The target was the small ribosomal subunit protein eS6 from an archaeon of the Asgard group, possibly represented here by a single domain. Its site comprised a short helical stretch, nearby strands and adjoining loops. The binder was a nanobody, numbered sequentially along its chain rather than by an antibody convention. All structures and binding effects were computed with a model, and none was measured.

Target sequence: MKIVINDPKLGKSLQKEVSEEKIRSLIGLKIGETISGTIFEYQGYEFKISGGSDSDGVPMRPDVHGGIRKRLFVSKGPGFKPAKLKRKGIRKKKMIRGNIITEDIAQINLIITKWGKEPIFKVEKKPKEKKSKK

Starting nanobody sequence: EVQLVESGGGLVQPGGSLRLSCTASGMDISNELVGWYRQAPGNQRELAATITILDVPVYADSVKGRFTISRDKNTVYLQMNSLKPEDTAVYYCHLLLRGRDRKLNEYWGQGTQVTVSS

Folding the sequences together gives this model.
């Protein structure tokens, strides 16, 4: 099971494998809620739940209430056949999931809202390389 | 301000049982994320068990089948059976208040020592 952490200040994301119980402990929370980073071993951090997907890859949507899967239908407009190109603007029925974390959720997307002491992104070697040559 | 009062730790032989309690004085924790973390010497604090806001118990693999978490209005319990020396740690009650405002409030008990020793 995975979490995706987005740092909006750095414009970076990383994906981390986490044990199943860490995701399951968040059952009942919604997209938009804030959690402590302690459960993922990022003490001092706070995260906002920005999204997720279930074990079949069906994405959660913040605007769909509940913990259910639902098919949102989009139709192709008449005459809108981008004959050679494709995917842009394709409208078909898509399976989506509501905004509540349930037992089926396998990935949670997080946005950092409060930064802890320990950097999450490895490229922060510079601060330690300050060397200050003490 | 929430105060968490833990009890029930102690010394027990392998195969023994202990029951931990954590009371959030004056607060209904039925809809909050609450549980137990533990920290052995030299290790990071790790999740042992939690109850989700939907009353679903969740356990770390290392304790599954041996520990049972439960709660009532203001108290969370951890029944620990078939204790092993590897369960020796300080056990911390953890409460995460969600959605009260935009500020997340995380609370920890002071910890109760559990020692499993032959």
């Amino acid at each position: 099971m995975k979490i995706v952490i987005n740092d909006p200040k750095l414009g970076k994301s990383l994906q981390k494998e986490v044990s199943e119980e860490k995701i399951r402990s968040l059952i009942g929370l919604k997209i938009g809620e804030t959690i402590s980073g302690t459960i993922f071993e990022y003490q001092g951090y706070e995260f906002k739940i920005s999204g997720g997907s279930d074990s079949d890859g069906v994405p959660m949507r913040p605007d769909v209430h509940g913990g259910i899967r639902k098919r949102l239908f989009v139709s192709k407009g008449p005459g809108f056949k981008p004959a050679k190109l494709k995917r842009k603007g394709i409208r078909k029925k898509k399976m989506i999931r509501g905004n509540i974390i349930t037992e089926d959720i396998a990935q949670i997307n997080l946005i950092i809202t409060k930064w802890g002491k320990e950097p999450i992104f490895k490229v922060e070697k510079k601060p330690k390389e300050k060397k200050s040559k003490k | 301000e929430v105060q968490l009062v833990e009890s029930g730790g102690g010394l027990v032989q392998p195969g023994g049982s202990l029951r931990l309690s954590c009371t959030a004085s004056g607060m209904d924790i039925s809809n909050e994320l609450v549980g137990w973390y533990r920290q052995a010497p030299g290790n990071q604090r790790e999740l042992a068990a939690t109850i989700t806001i939907l009353d679903v118990p969740v356990y770390a693999d290392s304790v599954k089948g041996r520990f049972t978490i439960s709660r009532d209005k203001n108290t969370v319990y951890l029944q620990m059976n078939s204790l092993k020396p590897e369960d020796t740690a300080v056990y911390y009650c953890h409460l995460l208040l969600r959605g009260r405002d935009r500020k997340l409030n995380e609370y920890w008990g002071q910890g109760t020592q559990v020692t499993v020793s032959s």

The nanobody's CDR2 lay along the target's helix, at Glu21, Arg24 and Ser25, and the following loop, Ile27 to Leu29. CDR3 covered the target's strand from Glu33 to Ser36, while framework residues met target Thr38 and Ile39. Each mutant carried one swap in the nanobody and was compared with the reference, the best design up to that point.

The first mutant, p.Val58Ser, altered a CDR2 valine that rested against Glu21 and Arg24 of the target helix. It was expected to reduce affinity sharply. No reliable pose emerged, possibly because the small, polar serine could not cover the aliphatic portions of those long side chains.

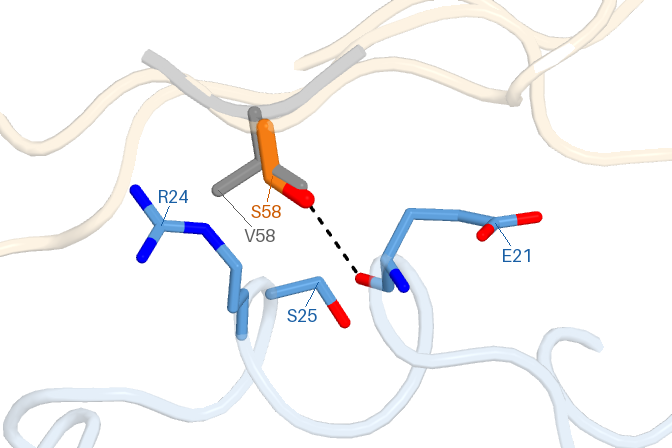
The p.Val58Ser swap beside target Glu21, Arg24 and Ser25, with the old side chain gray, the new one orange and target residues blue. In every panel, a dashed line is a polar contact in that particular model; a bond that most other predictions lack is treated as absent in the text.

In CDR3, p.Glu106Leu replaced a glutamate that was hydrogen-bonded to target Ser36. A large loss of affinity was predicted, and the model could not place the nanobody with confidence. Leucine's side chain cannot accept a hydrogen bond, which may explain the loss.

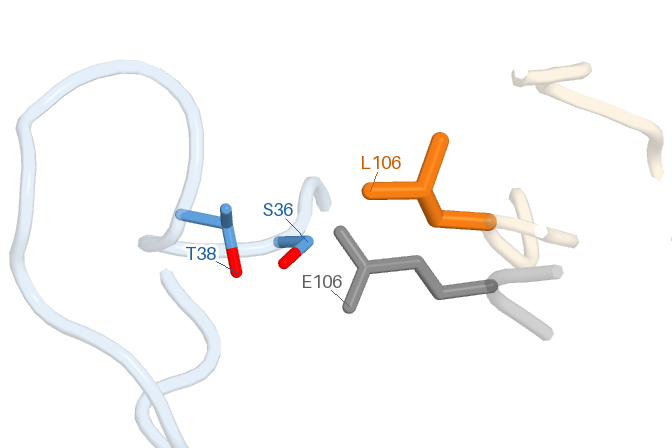
The p.Glu106Leu swap with target Ser36 and Thr38.

The p.Thr52Ser swap removed one methyl group from a CDR2 residue lying against target Ser25 and Ile27. Expected affinity fell steeply, and the binding mode became uncertain. Since serine retains a hydroxyl, that group alone appeared insufficient.

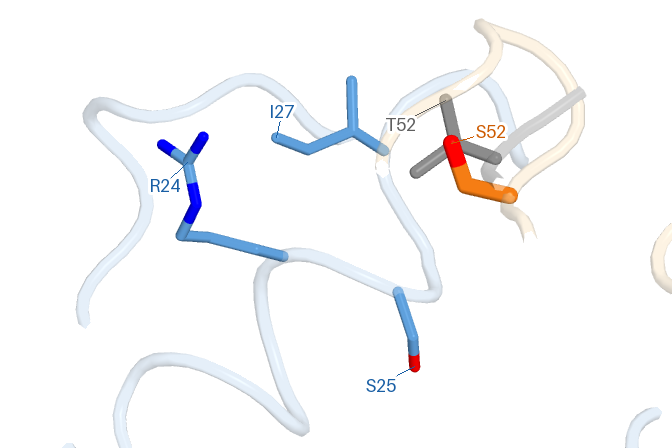
The p.Thr52Ser swap with target Arg24, Ser25 and Ile27.

With p.Val58Ile, the side chain touching target Glu21 and Arg24 gained a carbon and kept its β-branch. This was expected to reduce affinity greatly. No dependable complex was obtained, suggesting that there was little spare room against the helix.

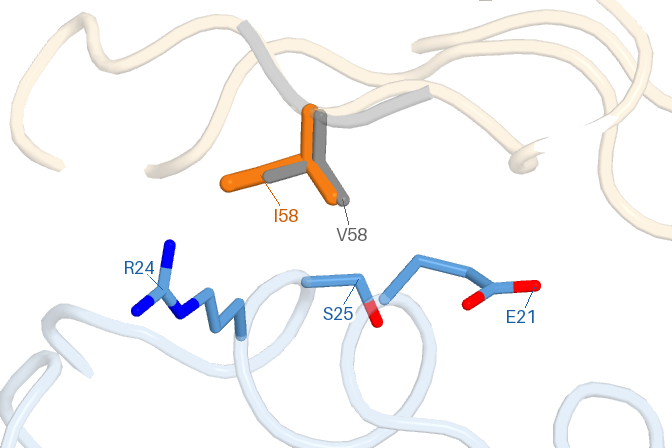
The p.Val58Ile swap with target Glu21, Arg24 and Ser25.

The same contact with target Glu21 and Arg24 was changed by p.Val58Leu, which moved the branch outward. Predicted affinity dropped markedly, again without a trustworthy pose. Valine's particular size and shape seemed to matter more than hydrophobicity alone.

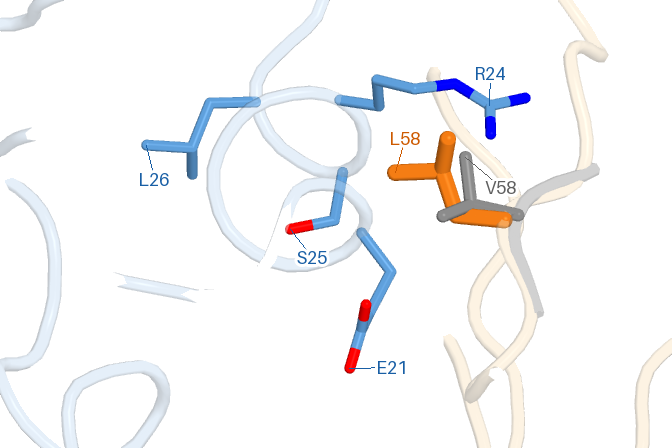
The p.Val58Leu mutant laid onto the reference pose, with target Glu21, Arg24, Ser25 and Leu26.

Next, p.Ile53Leu exchanged one isomer for another where CDR2 touched target Gly28 and Leu29. The swap was expected to enhance affinity, and this mutant became the reference. Leu53 kept both contacts and added a main-chain hydrogen bond with target Ile27, while nanobody Arg102 gained one to the backbone of target Ile31. Removing the β-branch may have let the two backbones approach more closely.

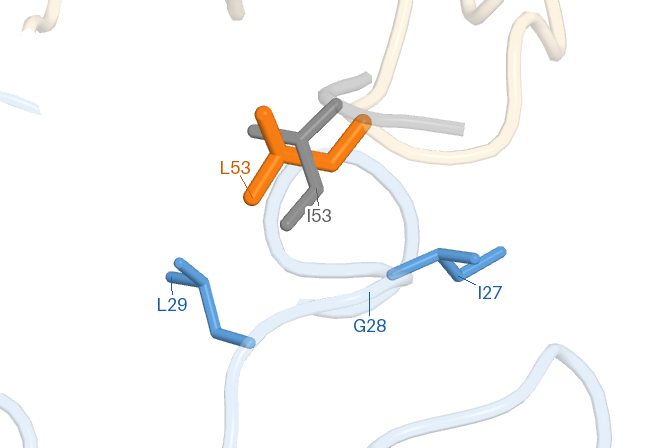
The p.Ile53Leu swap with target Ile27, Gly28 and Leu29.

On the Leu53 background, p.Thr52Val substituted a methyl for the hydroxyl of the threonine facing target Ser25 and Ile27. The prediction was for much weaker binding, with no well-defined pose. Valine nearly matches threonine in shape, so the hydroxyl probably mattered too, although no hydrogen bond to the target had been identified for it.

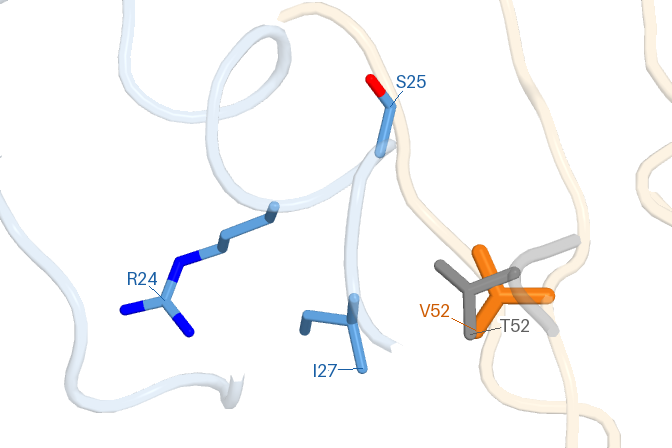
The p.Thr52Val mutant laid onto the reference pose, with target Arg24, Ser25 and Ile27.

Nanobody Leu54, which lay over target Ile27 and Gly28, was shortened in p.Leu54Ser. Affinity was expected to decline substantially. The model found no convincing placement, plausibly because serine left the isoleucine without a hydrophobic partner.

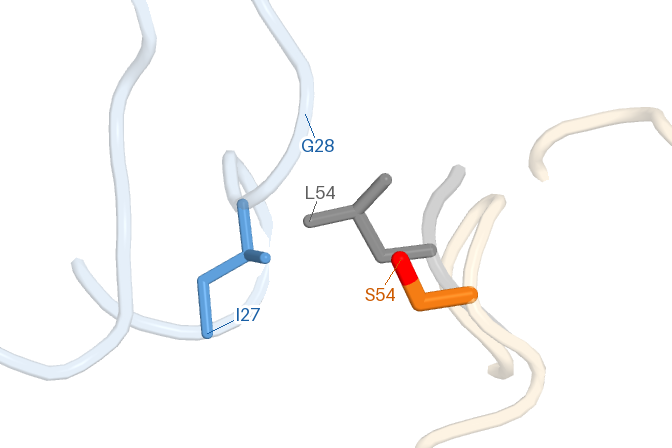
The p.Leu54Ser mutant laid onto the reference pose, with target Ile27 and Gly28.

The p.Leu53Arg swap introduced a positive charge at the residue that touched target Gly28 and Leu29 and bonded through its backbone to Ile27. It was expected to enhance affinity and was carried forward in the new reference. Arg53 preserved these interactions and formed a salt bridge with target Glu33. In CDR3, Arg98 lost its own bridge to that glutamate, Arg102 lost its contact with it and a main-chain bond to target Thr34, and Leu104 picked up contacts with target Thr34, Ser36 and Glu46. Arginine probably suited the position because its aliphatic stem could pack like leucine while its tip reached the carboxylate.

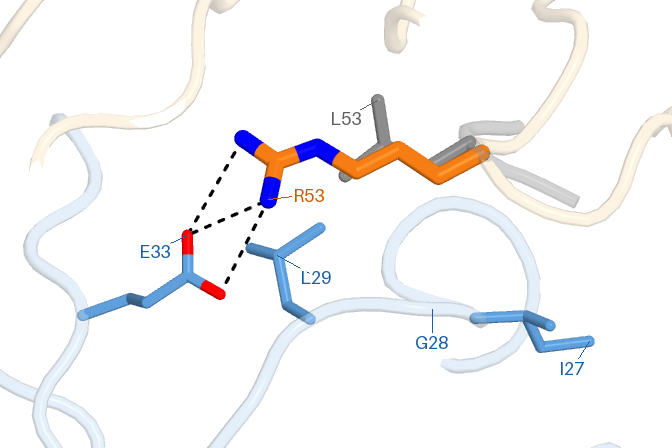
The p.Leu53Arg swap with target Ile27, Gly28, Leu29 and Glu33.

In p.Tyr59Arg, the altered CDR2 residue had only grazed target Glu21. Expected affinity was essentially unchanged, and the swap was not retained. The arginine was equally peripheral, apparently too poorly placed to exploit the glutamate's charge.

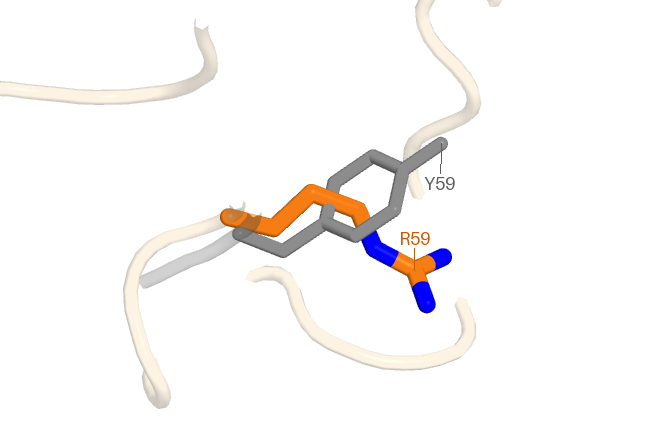
The p.Tyr59Arg swap, with no target residue near enough to be drawn.

The p.Thr52Asn mutant placed an amide where threonine had met target Ser25 and Ile27. A pronounced reduction in affinity was expected. The pose could not be established, suggesting that polarity without threonine's compact, branched shape was not enough.

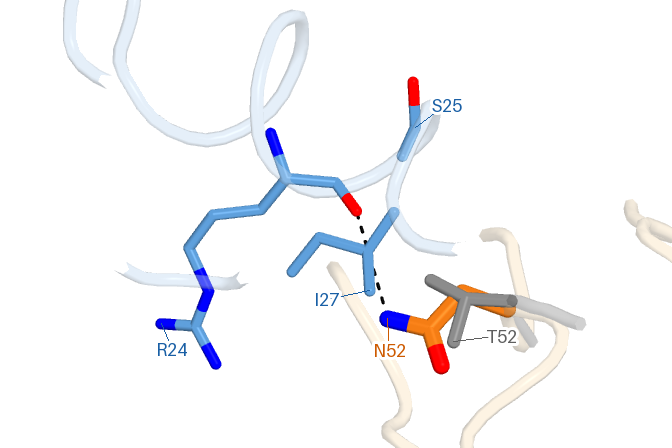
The p.Thr52Asn swap with target Arg24, Ser25 and Ile27.

A much bulkier residue entered the same position beside target Ser25 and Ile27 in p.Thr52Trp. It was expected to reduce affinity severely. The nanobody shifted, bringing the tryptophan against target Leu26, Ser36 and Ile39. Nanobody Thr50 left target Ser25, and Arg53 lost both its packing on Leu29 and its bridge to Glu33. The indole was probably too large for the original arrangement.

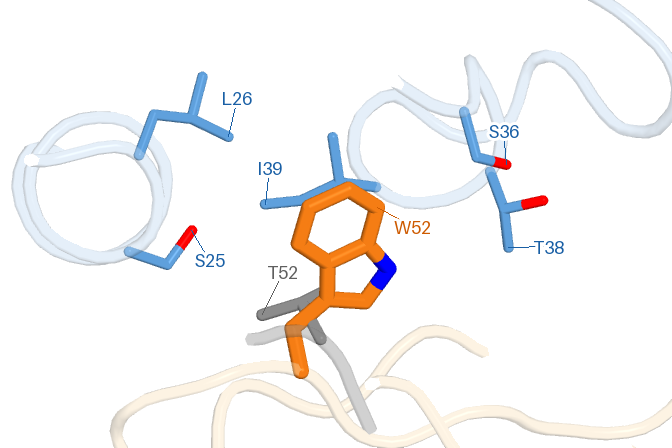
The p.Thr52Trp swap, with the old binder laid onto the new pose, near target Ser25, Leu26, Ser36, Thr38 and Ile39.

The p.Thr52Ser swap was then repeated with Arg53 present, again trimming the side chain that met target Ser25 and Ile27. Predicted binding was far weaker, and no credible pose was found. The neighboring arginine apparently could not compensate for the missing methyl.

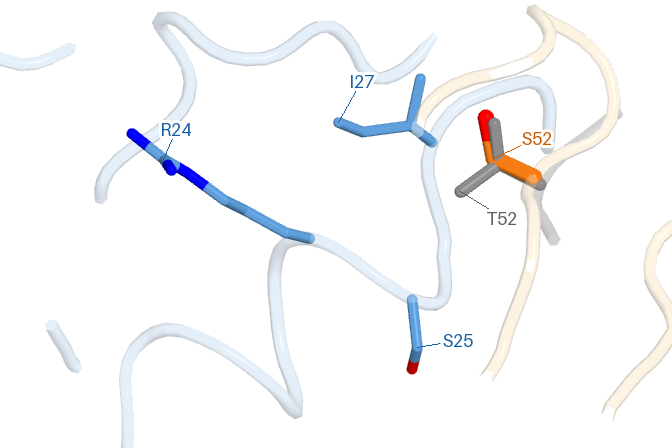
The p.Thr52Ser swap on the Arg53 background, with target Arg24, Ser25 and Ile27.

Also repeated on this background was p.Val58Leu, at the contact with target Glu21 and Arg24. Expected affinity fell heavily and the complex remained ill-defined, consistent with a size constraint that the change at position 53 had not relieved.

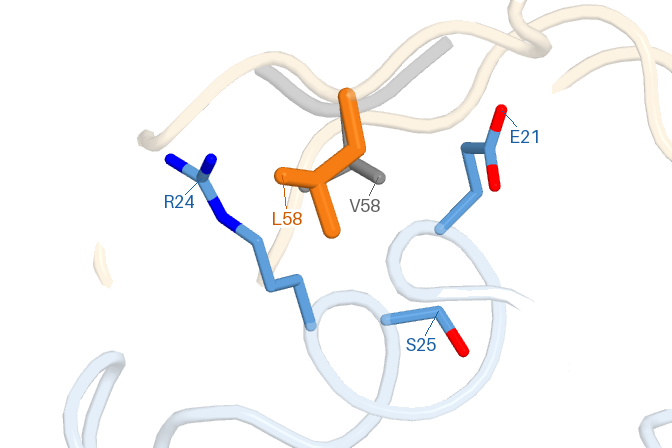
The p.Val58Leu swap on the Arg53 background, with target Glu21, Arg24 and Ser25.

The p.Arg102Gln swap neutralized a CDR3 residue that by then only brushed target Thr34. No appreciable change in affinity was expected, so the reference stood. Gln102 made a hydrogen bond to Thr34 involving the backbone, but neither that bond nor the lost charge seemed to count for much.

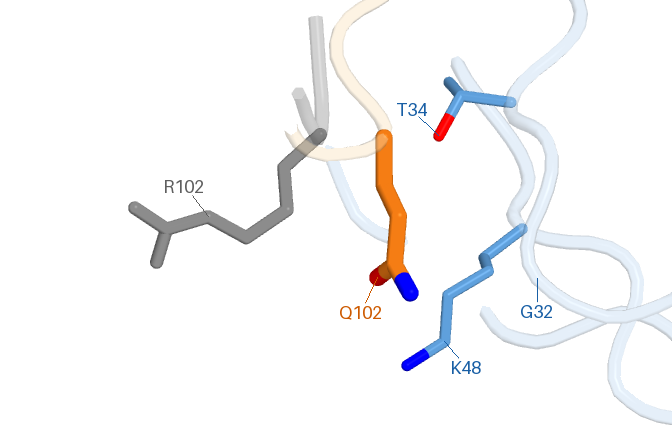
The p.Arg102Gln swap with target Gly32, Thr34 and Lys48.

In p.Glu106Lys, the charge of the residue bonded to target Ser36 was reversed. This was expected to reduce affinity considerably, and the model settled on no reliable pose. Lysine's ammonium group can donate hydrogen bonds but not accept them, so it probably could not stand in for the carboxylate.

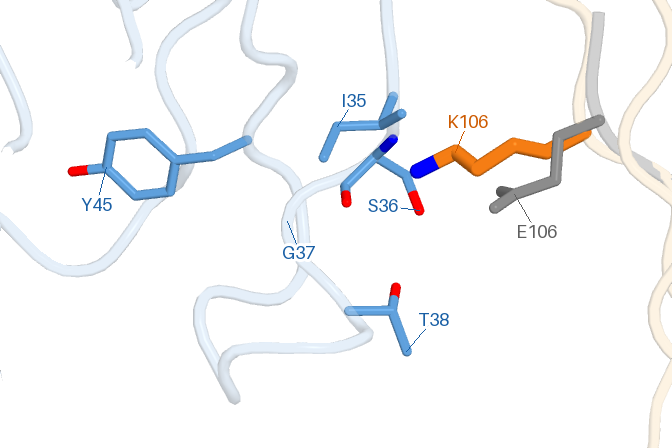
The p.Glu106Lys mutant laid onto the reference pose, with target Ile35, Ser36, Gly37, Thr38 and Tyr45.

The p.Glu106Thr mutant presented a short hydroxyl side chain in place of the glutamate bonded to target Ser36. Its expected affinity was much lower. Threonine scarcely reached the serine, and nanobody Leu104 also lost contact with it. New contacts from nanobody Leu33 to target Leu29 and from nanobody Arg45 to target Thr38, and a restored bridge from Arg98 to target Glu33, did not compensate. The side chain was probably too short.

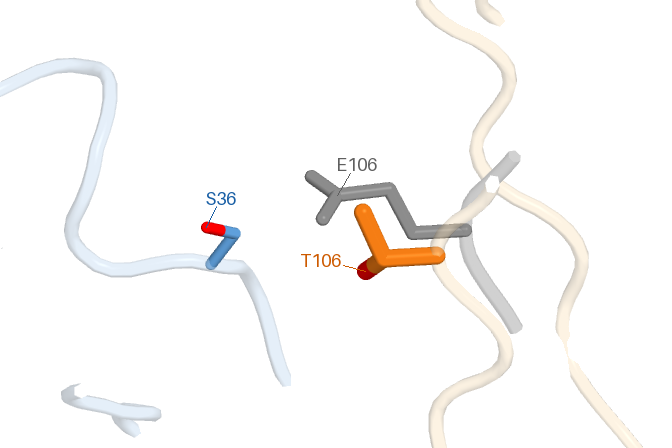
The p.Glu106Thr swap with target Ser36.

With p.Glu106Tyr, a longer, aromatic side chain replaced that same partner of target Ser36. A major reduction in affinity was predicted. Tyrosine lay against target Ser36 and Glu46 and hydrogen-bonded to the latter, while nanobody Arg45 and Leu96 gained contacts with target Thr38 and Leu29, respectively. However, the hydrogen bond to Ser36 was gone, as was Leu104's contact with it. That particular bond appeared to matter more than additional packing.

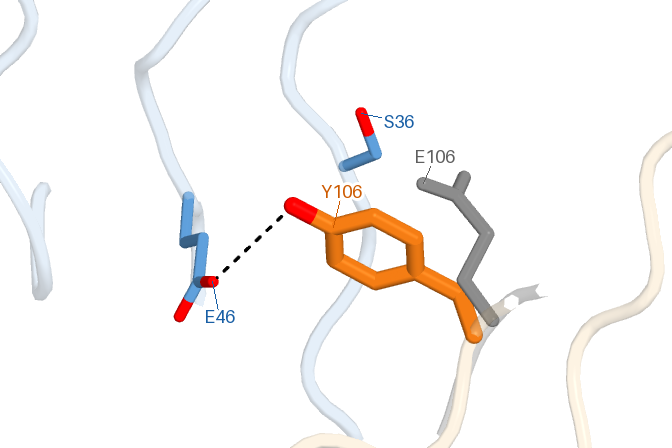
The p.Glu106Tyr swap with target Ser36 and Glu46.

The best design overall was the Arg53 mutant, reached through Leu53 and differing from the start only by p.Ile53Arg. It was expected to have much higher affinity than the starting nanobody, although its modelled interface was only moderately confident.

Final nanobody sequence: EVQLVESGGGLVQPGGSLRLSCTASGMDISNELVGWYRQAPGNQRELAATITRLDVPVYADSVKGRFTISRDKNTVYLQMNSLKPEDTAVYYCHLLLRGRDRKLNEYWGQGTQVTVSS

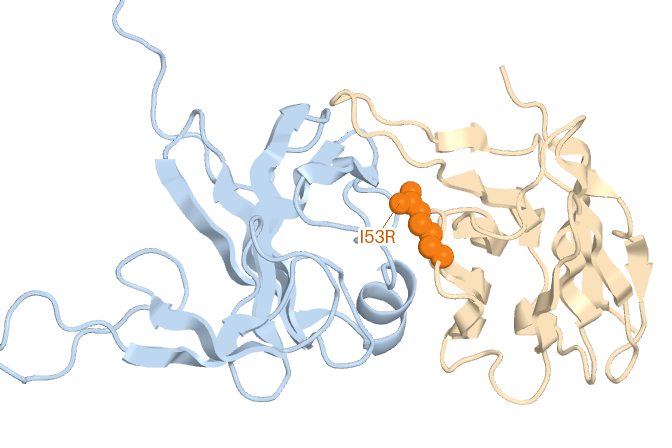
The final complex, with the target pale blue, the nanobody pale orange and the side chain that differs from the start shown as orange spheres.

For this target, the predictions favored a closely fitted CDR2: threonine at 52 against target Ser25 and Ile27, hydrophobic leucine at 54 over Ile27 and Gly28, and valine at 58 against Glu21 and Arg24. At 53 they favored a side chain without a β-branch, best of all arginine, which combined the main-chain bond to target Ile27 with a salt bridge to Glu33. In CDR3 they favored glutamate at 106, with the reach to hydrogen-bond to target Ser36. Nanobody Leu104 on the target's strands, and Tyr37 and Trp108 near target Thr38, also contributed to the modelled interface but were never varied. The swaps tried at peripheral positions 59 and 102 made little predicted difference. The predictions argued against even conservative swaps at 52 and 58, against a small polar residue at 54, and against trading the hydrogen bond at 106 for other contacts.